# Editing an antibody against a RimI-like enzyme

The target is the ribosomal protein S18 acetylase RimI-like enzyme from Sulfitobacter.

Target sequence: MTPVMIRPARALDAGKLADILAAANSTLEWLPDLYTSAEEIKLIGIMIEANWVRMAIVDDEIAGFIARKGTEIHALALRPNLQGTGVARTLMLDAQRNAKKLGLWSYQANDRATRFYGKAGFIEVARTDGADNDAHLPDIRFEWYREEV

Starting antibody Fv, numbered sequentially along each chain: VH: EVQLQESGPSLVKPSQTLSLTCSVTGDSVTNGFWSWIRKFPGNKLEYMGYISIKGSTYYHPSLKSRISITRDTSKNQYYLQLNSVTTEDTATYYCARLSLDYWGQGTSVTVSS VL: DIVLTQSPATLSVTPGDSVSLSCRASQSVDFHLHWYQQKSHESPRLLIKYLAILESGIPSRFSGSGSGTDFTLSINSVETEDFGMYFCQQSSQRPKTFGGGTKLEIK

Predicted starting complex, target first:
């Protein structure tokens, strides 16, 4: 099993992370194209500037990233060829280790993501018509709370 | 290209119902979320609500008791009804796509006896 | 509701001047802050989305910056077509809210 390294993203990583997000989104036939490549790079750059972004590194290559502000996860994306290899789980465990609770929104149509969040211990708490997300597609609110004994 | 056009009366008496129509061209009213926004004298903008792809609605809490947004898919139109108007409802009313990237030209409505 | 406070209320300038318009939020809206222009007798026009992303067709003399609660719209070398009203708008929380506007007028 190749080790997964986690580190903060830097401004110079924005282009590669945009490529990863675009590649991941391209596997979702129901998701419209929302942004140009330049717009995606700028959006990711804003999140990096705010220190939201941590990256997974496998074999010296960026494998995926998570964008999180406090308890809110805003993005989780992997290279398509690394799905199902534990990279997303490693990114999620990194986030869970540093929080007492986490929340996120996932599209209702994204079956892979919703199964992943369930296995990661998230519970569904709401569904919406999608008016507040960029794609205007129905989404699900997932929340996770760290166990206390 | 998406275009929106408001129509309806320019003068409404207090206590009556304001009814406005938005005609949509370049897209289907069933392919998106469609909003109403108003601008009061003094340039205050208020987001009033939307109708969804499936026909469900969201209304600003302060208007919830008086507002209705509906649509007619065969005419490719959606509508605003605002009941029991007062002079404080005098405004320019806009229809717009939910992301607020396309707006109608606006229609001025005065509530006055 | 998230209150957006724009300042100044009116800004009088000569074409060619560079200007900055302020928008302050009552609580963090992260990067969910947008800017609109409305010229006399026209509808609002989206200029900048998500803090700093210029809408297609908007001249590059417009730019947005800021963080969390304090935001700035900058116009480098104002042109005669730029006079009018400018509004900020947040989409972080319902209801969506707008600032009170800044009027950019010729000196």
């Amino acid at each position: 099993m190749t080790p997964v390294m986690i580190r903060p993203a830097r401004a110079l990583d924005a282009g590669k992370l945009a490529d990863i997000l675009a590649a991941a989104n391209s596997t979702l036939e129901w998701l419209p194209d929302l942004y140009t490549s330049a717009e995606e790079i700028k959006l990711i750059g804003i999140m990096i500037e705010a220190n939201w972004v941590r990256m997974a590194i496998v074999d010296d290559e960026i494998a995926g990233f998570i964008a999180r502000k406090g308890t809110e996860i805003h993005a989780l994306a992997l290279r398509p060829n690394l799905q199902g290899t534990g990279v997303a789980r490693t990114l999620m465990l990194d986030a869970q280790r540093n929080a007492k609770k986490l929340g996120l929104w996932s599209y209702q149509a994204n079956d892979r993501a919703t199964r992943f969040y369930g296995k990661a211990g998230f519970i569904e708490v709401a569904r919406t018509d999608g008016a507040d997300n960029d794609a205007h597609l129905p989404d699900i609110r997932f929340e996770w709370y760290r166990e206390e004994v | 290209e998406v275009q929106l056009q408001e129509s309806g009366p320019s003068l409404v008496k207090p206590s009556q119902t304001l009814s406005l129509t938005c005609s949509v061209t370049g897209d289907s009213v069933t392919n998106g979320f469609w909003s109403w926004i108003r601008k009061f004298p003094g340039n205050k903008l208020e987001y009033m609500g939307y109708i969804s792809i499936k026909g469900s609605t969201y209304y600003h809490p302060s208007l919830k008791s008086r507002i209705s947004i509906t649509r007619d898919t065969s005419k490719n139109q959606y509508y605003l009804q605002l009941n029991s108007v007062t002079t404080e409802d005098t405004a320019t009313y806009y229809c717009a796509r939910l992301s607020l990237d396309y707006w109608g030209q606006g229609t001025s409505v005065t509530v006055s006896s | 509701d998230i209150v957006l406070t724009q300042s100044p209320a009116t800004l009088s300038v000569t074409p060619g001047d560079s200007v900055s318009l302020s928008c302050r939020a009552s609580q963090s809206v992260d990067f969910h802050l947008h800017w609109y222009q409305q010229k006399s007798h026209e509808s609002p026009r989206l200029l900048i989305k998500y803090l700093a992303i210029l809408e297609s067709g908007i001249p590059s003399r417009f730019s947005g910056s800021g963080s969390g609660t304090d935001f700035t719209l900058s116009i480098n070398s104002v042109e005669t077509e730029d006079f009018g009203m400018y509004f900020c708008q947040q989409s972080s929380q319902r209801p969506k809210t707008f600032g009170g506007g800044t009027k950019l007028e010729i000196k």

Every structure and binding effect described here is computed rather than measured.

## Light-chain K49H

Can the K49H variant out-bind the starting design? No, it is predicted to fall far short. Light-chain Lys49, a framework residue, forms a salt bridge with Glu39 on a target helix. With histidine, no reliable complex emerges, probably because this shorter, mostly neutral side chain cannot replace the bridge.

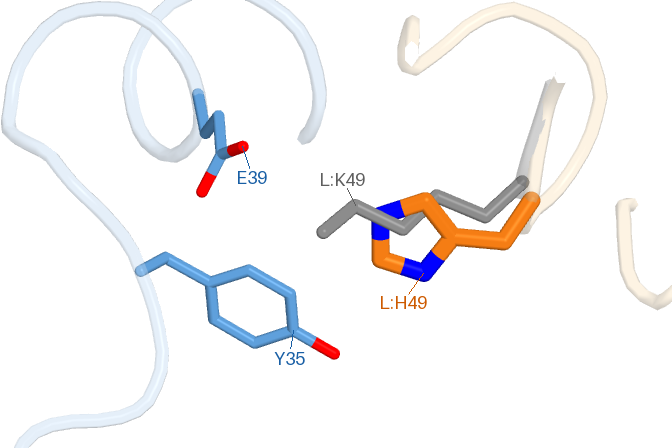
Light-chain K49H, overlaid on the earlier pose near target Tyr35 and Glu39, with the old side chain gray, the new one orange and target residues blue. The close-ups each come from a single predicted structure, whose polar contacts are dashed; the discussion ignores those that don't recur across predictions.

## Heavy-chain F33M and Y50N, light-chain F31K

Do these edits favor or disfavor binding? They strongly disfavor it in the prediction, leaving no dependable pose. Heavy-chain Phe33 and Tyr50 lie against the target loop at Asp129 and Ala131, while light-chain Phe31 meets target Ile46 and Trp52. Losing aromatic surface on both sides may be too costly, though no single edit can be blamed.

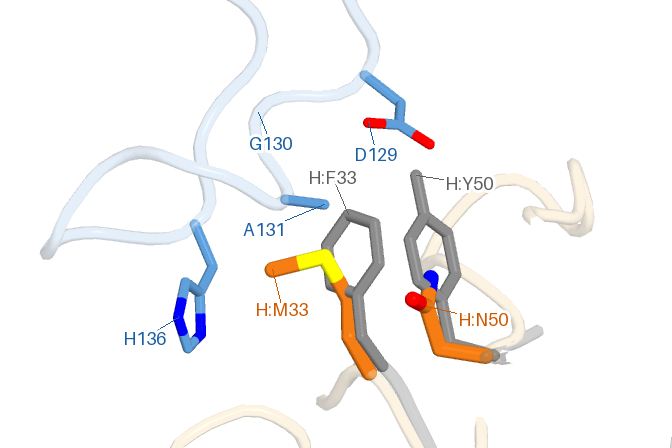
Heavy-chain F33M and Y50N, overlaid on the earlier pose near target Asp129, Ala131 and His136.

## Heavy-chain S56F, light-chain F31Y

What would you expect from this pair? Expect much weaker binding, with no convincing complex. Heavy-chain Ser56 only grazes target Asp129, so phenylalanine may crowd that loop. Alternatively, light-chain Tyr31 may bring an unwelcome hydroxyl to a nonpolar patch.

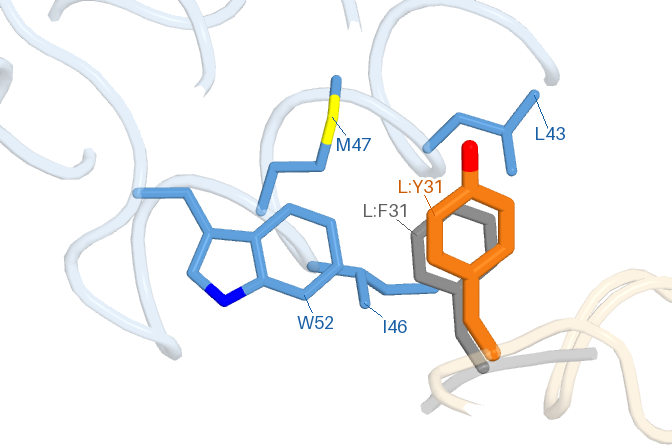
Light-chain F31Y beside target Leu43, Ile46, Met47 and Trp52.

## Heavy-chain F33Y and L98I

Is it correct that this variant outperforms the working design? No, it is predicted to do far worse. Heavy-chain Phe33 and Leu98 both rest on target Ala131 and His136. Adding a hydroxyl and shifting a branch leaves the pose uncertain, suggesting a close fit here.

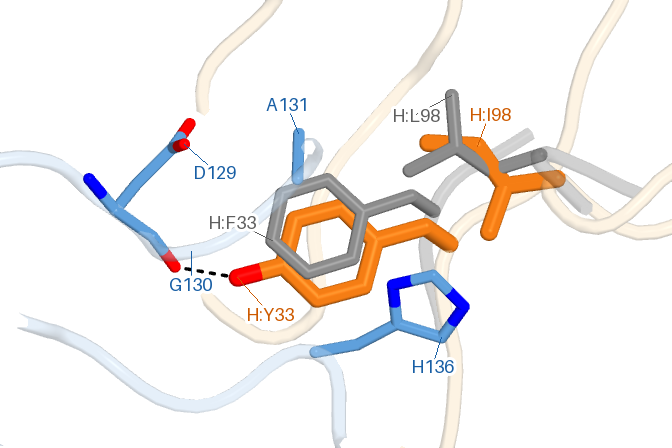
Heavy-chain F33Y and L98I beside target Asp129, Ala131 and His136.

## Heavy-chain I53P, light-chain H32R and K96R

True or false: these edits favor binding? True, as modelled, and they enter the working design. Light-chain His32 and Lys96 have no lasting target contacts. Their replacements reach the acidic loop: Arg32 pairs with target Asp134 and hydrogen-bonds to the Asp132 backbone, while Arg96 pairs with Asp132 and bonds to the Ala131 backbone.

Heavy-chain Pro53 gives up a faint touch on target His136, and light-chain Tyr50 and Ile53 lose target Leu43 and Lys42, respectively. Arginine's long reach and hydrogen-bond donors plausibly explain the gain, but no edit is isolated.

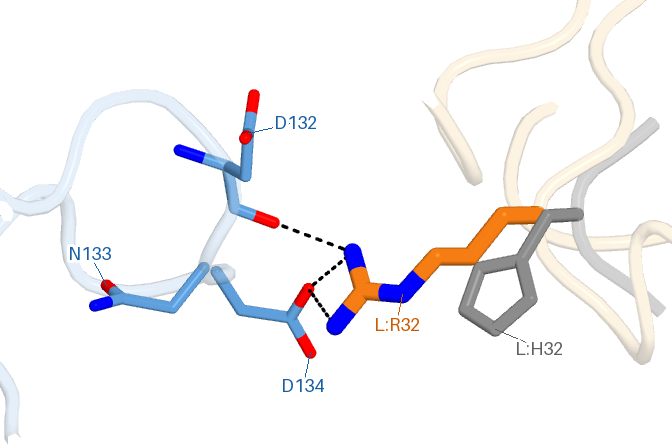
Light-chain H32R beside target Asp132, Asn133 and Asp134.

## Light-chain I53L

Can I53L out-bind the working design? Yes, it is predicted to, and it is kept. In CDR-L2, isoleucine contacts target Glu39 and Leu43; leucine retains these and adds Tyr35 and Lys42. Branching farther from the backbone apparently suits this helix surface.

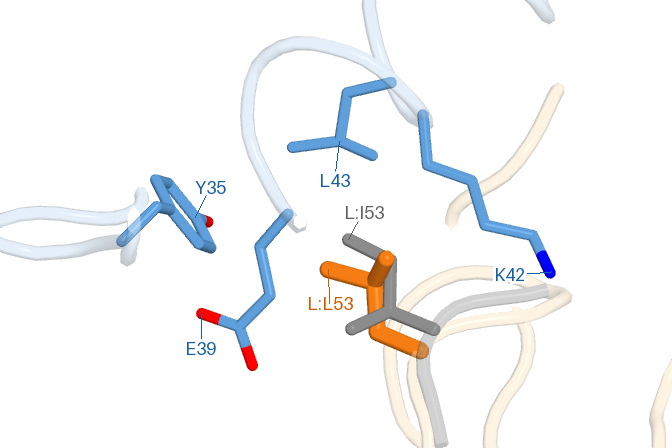
Light-chain I53L beside target Tyr35, Glu39, Lys42 and Leu43.

## Heavy-chain S99G, light-chain F31L and L53V

Does this combination help or hinder? It severely hinders predicted binding, and no trustworthy pose remains. Valine may be too short for light-chain Leu53's helix contacts. However, the variant also removes light-chain Phe31's ring from target Leu43 and Trp52, and glycine could loosen CDR-H3 near target His136.

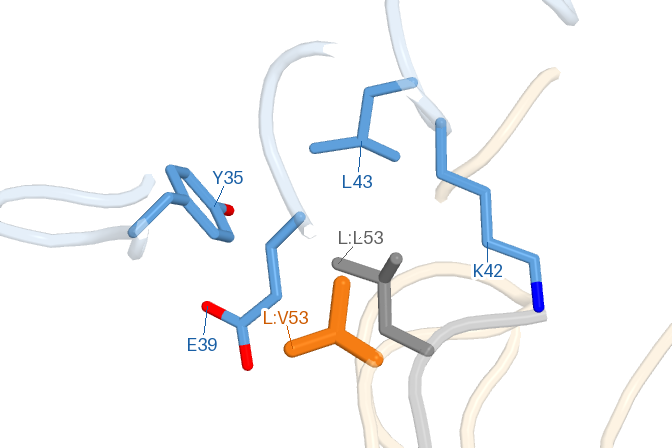
Light-chain L53V beside target Tyr35, Glu39, Lys42 and Leu43.

## Heavy-chain S99H, light-chain D30E and Y50D

What should we expect here? Expect far weaker binding, without a settled pose. Light-chain Tyr50 lies against target Tyr35 and hydrogen-bonds to Asp134, so aspartate likely trades packing for repulsion. The variant also lengthens light-chain Asp30, the partner of target Lys69, and adds bulk near target His136, so the cause stays uncertain.

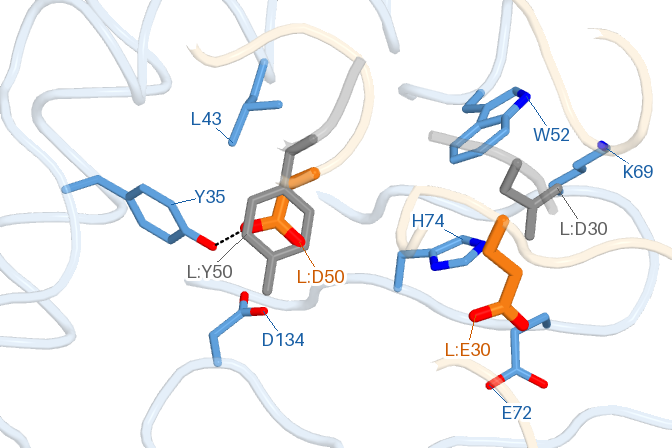
Light-chain Y50D and D30E with target Tyr35, Trp52, Lys69 and Asp134.

## Heavy-chain F33V and S99G, light-chain R32M

Would it be fair to call this variant the stronger binder? No, it is computed to be much weaker, with no credible complex. Methionine cannot supply light-chain Arg32's salt bridge or backbone hydrogen bond. Valine offers the same target loop less surface than heavy-chain Phe33, and glycine may add flexibility nearby.

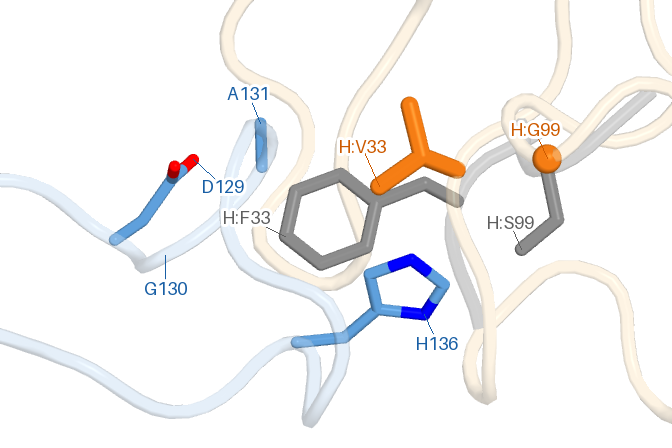
Heavy-chain F33V and S99G beside target Asp129, Ala131 and His136.

## Heavy-chain F33Y, light-chain R32H and L53I

True or false: this set improves binding? False; predicted binding drops sharply and the pose becomes unreliable. The light-chain edits restore starting residues, presumably surrendering the gains at target Asp134 and Tyr35. Heavy-chain F33Y again accompanies a large loss, but never acts alone.

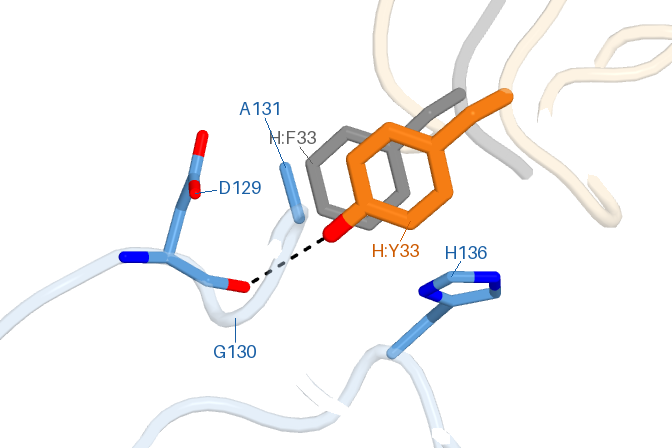
Heavy-chain F33Y beside target Asp129, Ala131 and His136.

## Heavy-chain K54E, light-chain S28G

Can this pair beat the working design? Yes, in the prediction, and both edits carry forward. Heavy-chain position 54 makes no persistent contact with either side chain, and light-chain Gly28 loses serine's hydrogen bond to target Lys69. Light-chain Phe31 gains target Ile46 and Met47, while light-chain Leu51 loses Ile46. Glycine may let CDR-L1 resettle, but the contacts do not clearly explain the improvement.

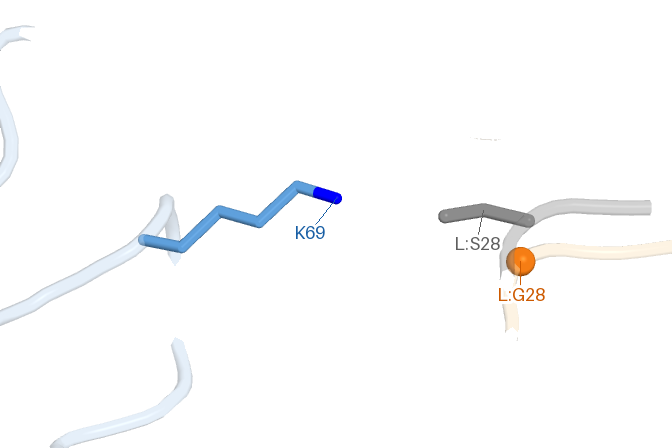
Light-chain S28G beside target Lys69.

## Light-chain D30E

Does D30E alone favor or disfavor binding? Neither: predicted binding is about level, so aspartate stays. Glutamate preserves the salt bridge to Lys69 on a target strand and reaches His74, while light-chain Leu51 regains target Ile46. Charge seems to matter more than length here.

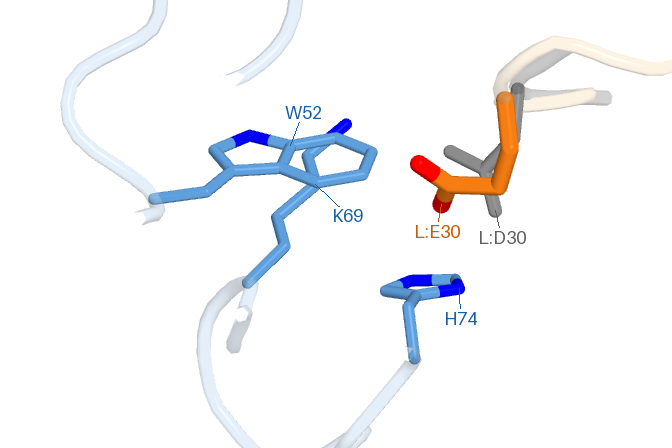
Light-chain D30E beside target Trp52, Lys69 and His74.

## Heavy-chain F33V and Y50G, light-chain R96F

What would you expect from these edits? Expect much weaker binding, with no believable pose. Both heavy-chain rings vanish from the target loop, along with Tyr50's hydrogen bond to target Asp129. Phenylalanine also cannot replace light-chain Arg96's salt bridge to target Asp132. Any of these losses could contribute.

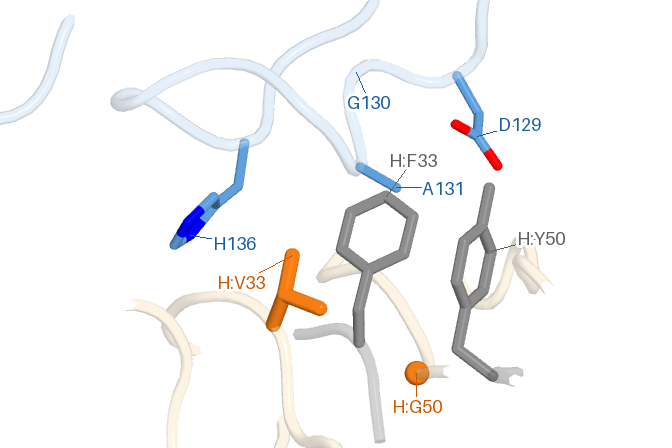
Heavy-chain F33V and Y50G beside target Asp129, Ala131 and His136.

## Light-chain F31L

Is it correct that F31L alone outperforms the working design? Yes, it is predicted to, and it is adopted. Phenylalanine touches target Leu43, Ile46, Met47 and Trp52. Leucine keeps only Trp52, but light-chain Leu51 recovers target Ile46. The smaller side chain may let its neighbors fit better. The earlier loss involving F31L therefore probably reflects its companion edits or the different background.

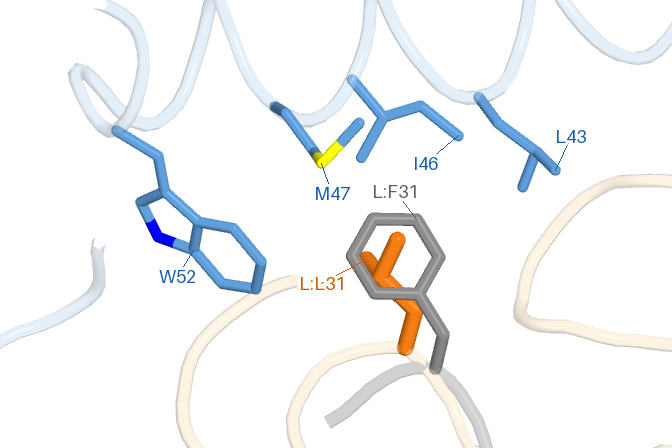
Light-chain F31L beside target Leu43, Ile46, Met47 and Trp52.

## Heavy-chain F33H

True or false: F33H favors binding? False; modelled binding weakens, so phenylalanine stays. In CDR-H1, histidine keeps the contacts with target Asp129, Ala131 and His136 and adds a hydrogen bond to the Asp129 backbone. Heavy-chain Ser52 also reaches Asp129. The cost of burying a more polar ring may outweigh these gains.

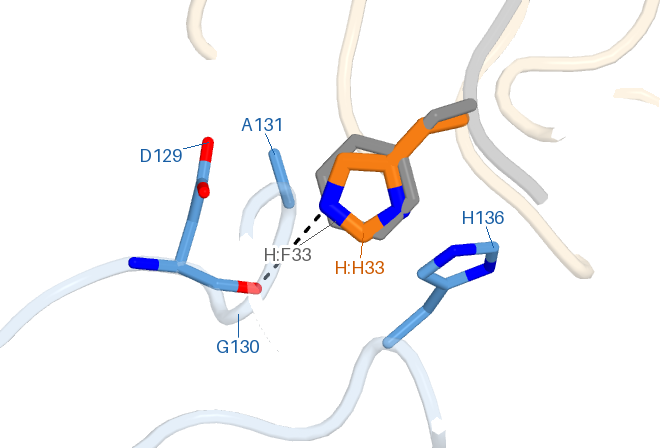
Heavy-chain F33H beside target Asp129, Ala131 and His136.

## Light-chain A52W

Can A52W out-bind the working design? No, its predicted binding is far poorer. Alanine just brushes target Lys42 and Ile46, whereas tryptophan spreads across them, Glu39 and Leu43. Meanwhile, light-chain Asp30, Leu51 and Leu53 lose target Trp52, Ile46 and Lys42, respectively. The bulky ring probably wedges its neighbors away.

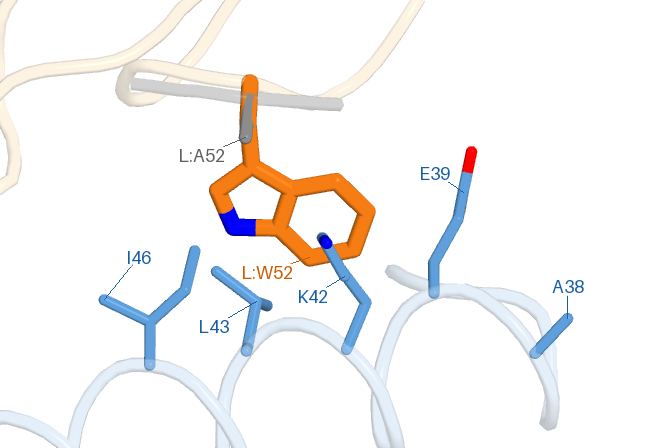
Light-chain A52W beside target Glu39, Lys42, Leu43 and Ile46.

## What this target wants

The best design carries heavy-chain I53P and K54E with light-chain S28G, F31L, H32R, I53L and K96R. It is predicted to bind far better than the start, with a confidently modelled interface.

Final sequence: VH: EVQLQESGPSLVKPSQTLSLTCSVTGDSVTNGFWSWIRKFPGNKLEYMGYISPEGSTYYHPSLKSRISITRDTSKNQYYLQLNSVTTEDTATYYCARLSLDYWGQGTSVTVSS VL: DIVLTQSPATLSVTPGDSVSLSCRASQGVDLRLHWYQQKSHESPRLLIKYLALLESGIPSRFSGSGSGTDFTLSINSVETEDFGMYFCQQSSQRPRTFGGGTKLEIK

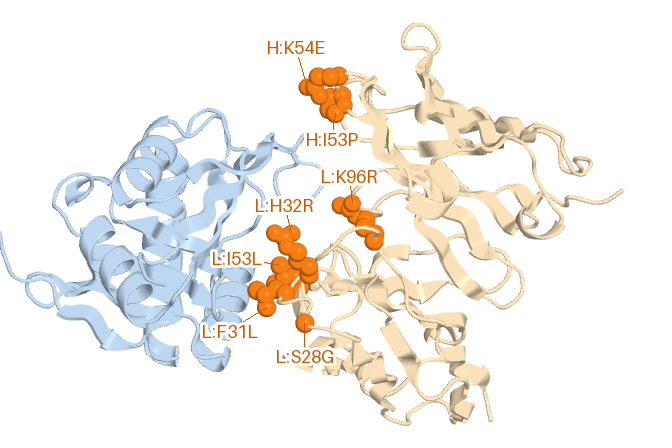
The final complex, with the target pale blue, the binder pale orange and side chains that differ from the start as orange spheres.

Along the target loop from Asp129 to His136, the predictions favor heavy-chain Phe33, Tyr50 and Leu98 for packing, with light-chain Arg32, Arg94 and Arg96 meeting the aspartates. Light-chain Tyr50 links this loop to target Tyr35. Much of this support comes from contacts and combined edits.

Elsewhere on the light chain, they favor leucines at 31, 51 and 53 against target Trp52 and the nearby helix, lysine at 49, and either acidic residue at 30 for target Lys69. They disfavor histidine at heavy-chain 33 or light-chain 49, tryptophan at light-chain 52, and combinations that strip rings or arginines from the acidic loop. Extra contacts alone do not ensure better predicted binding.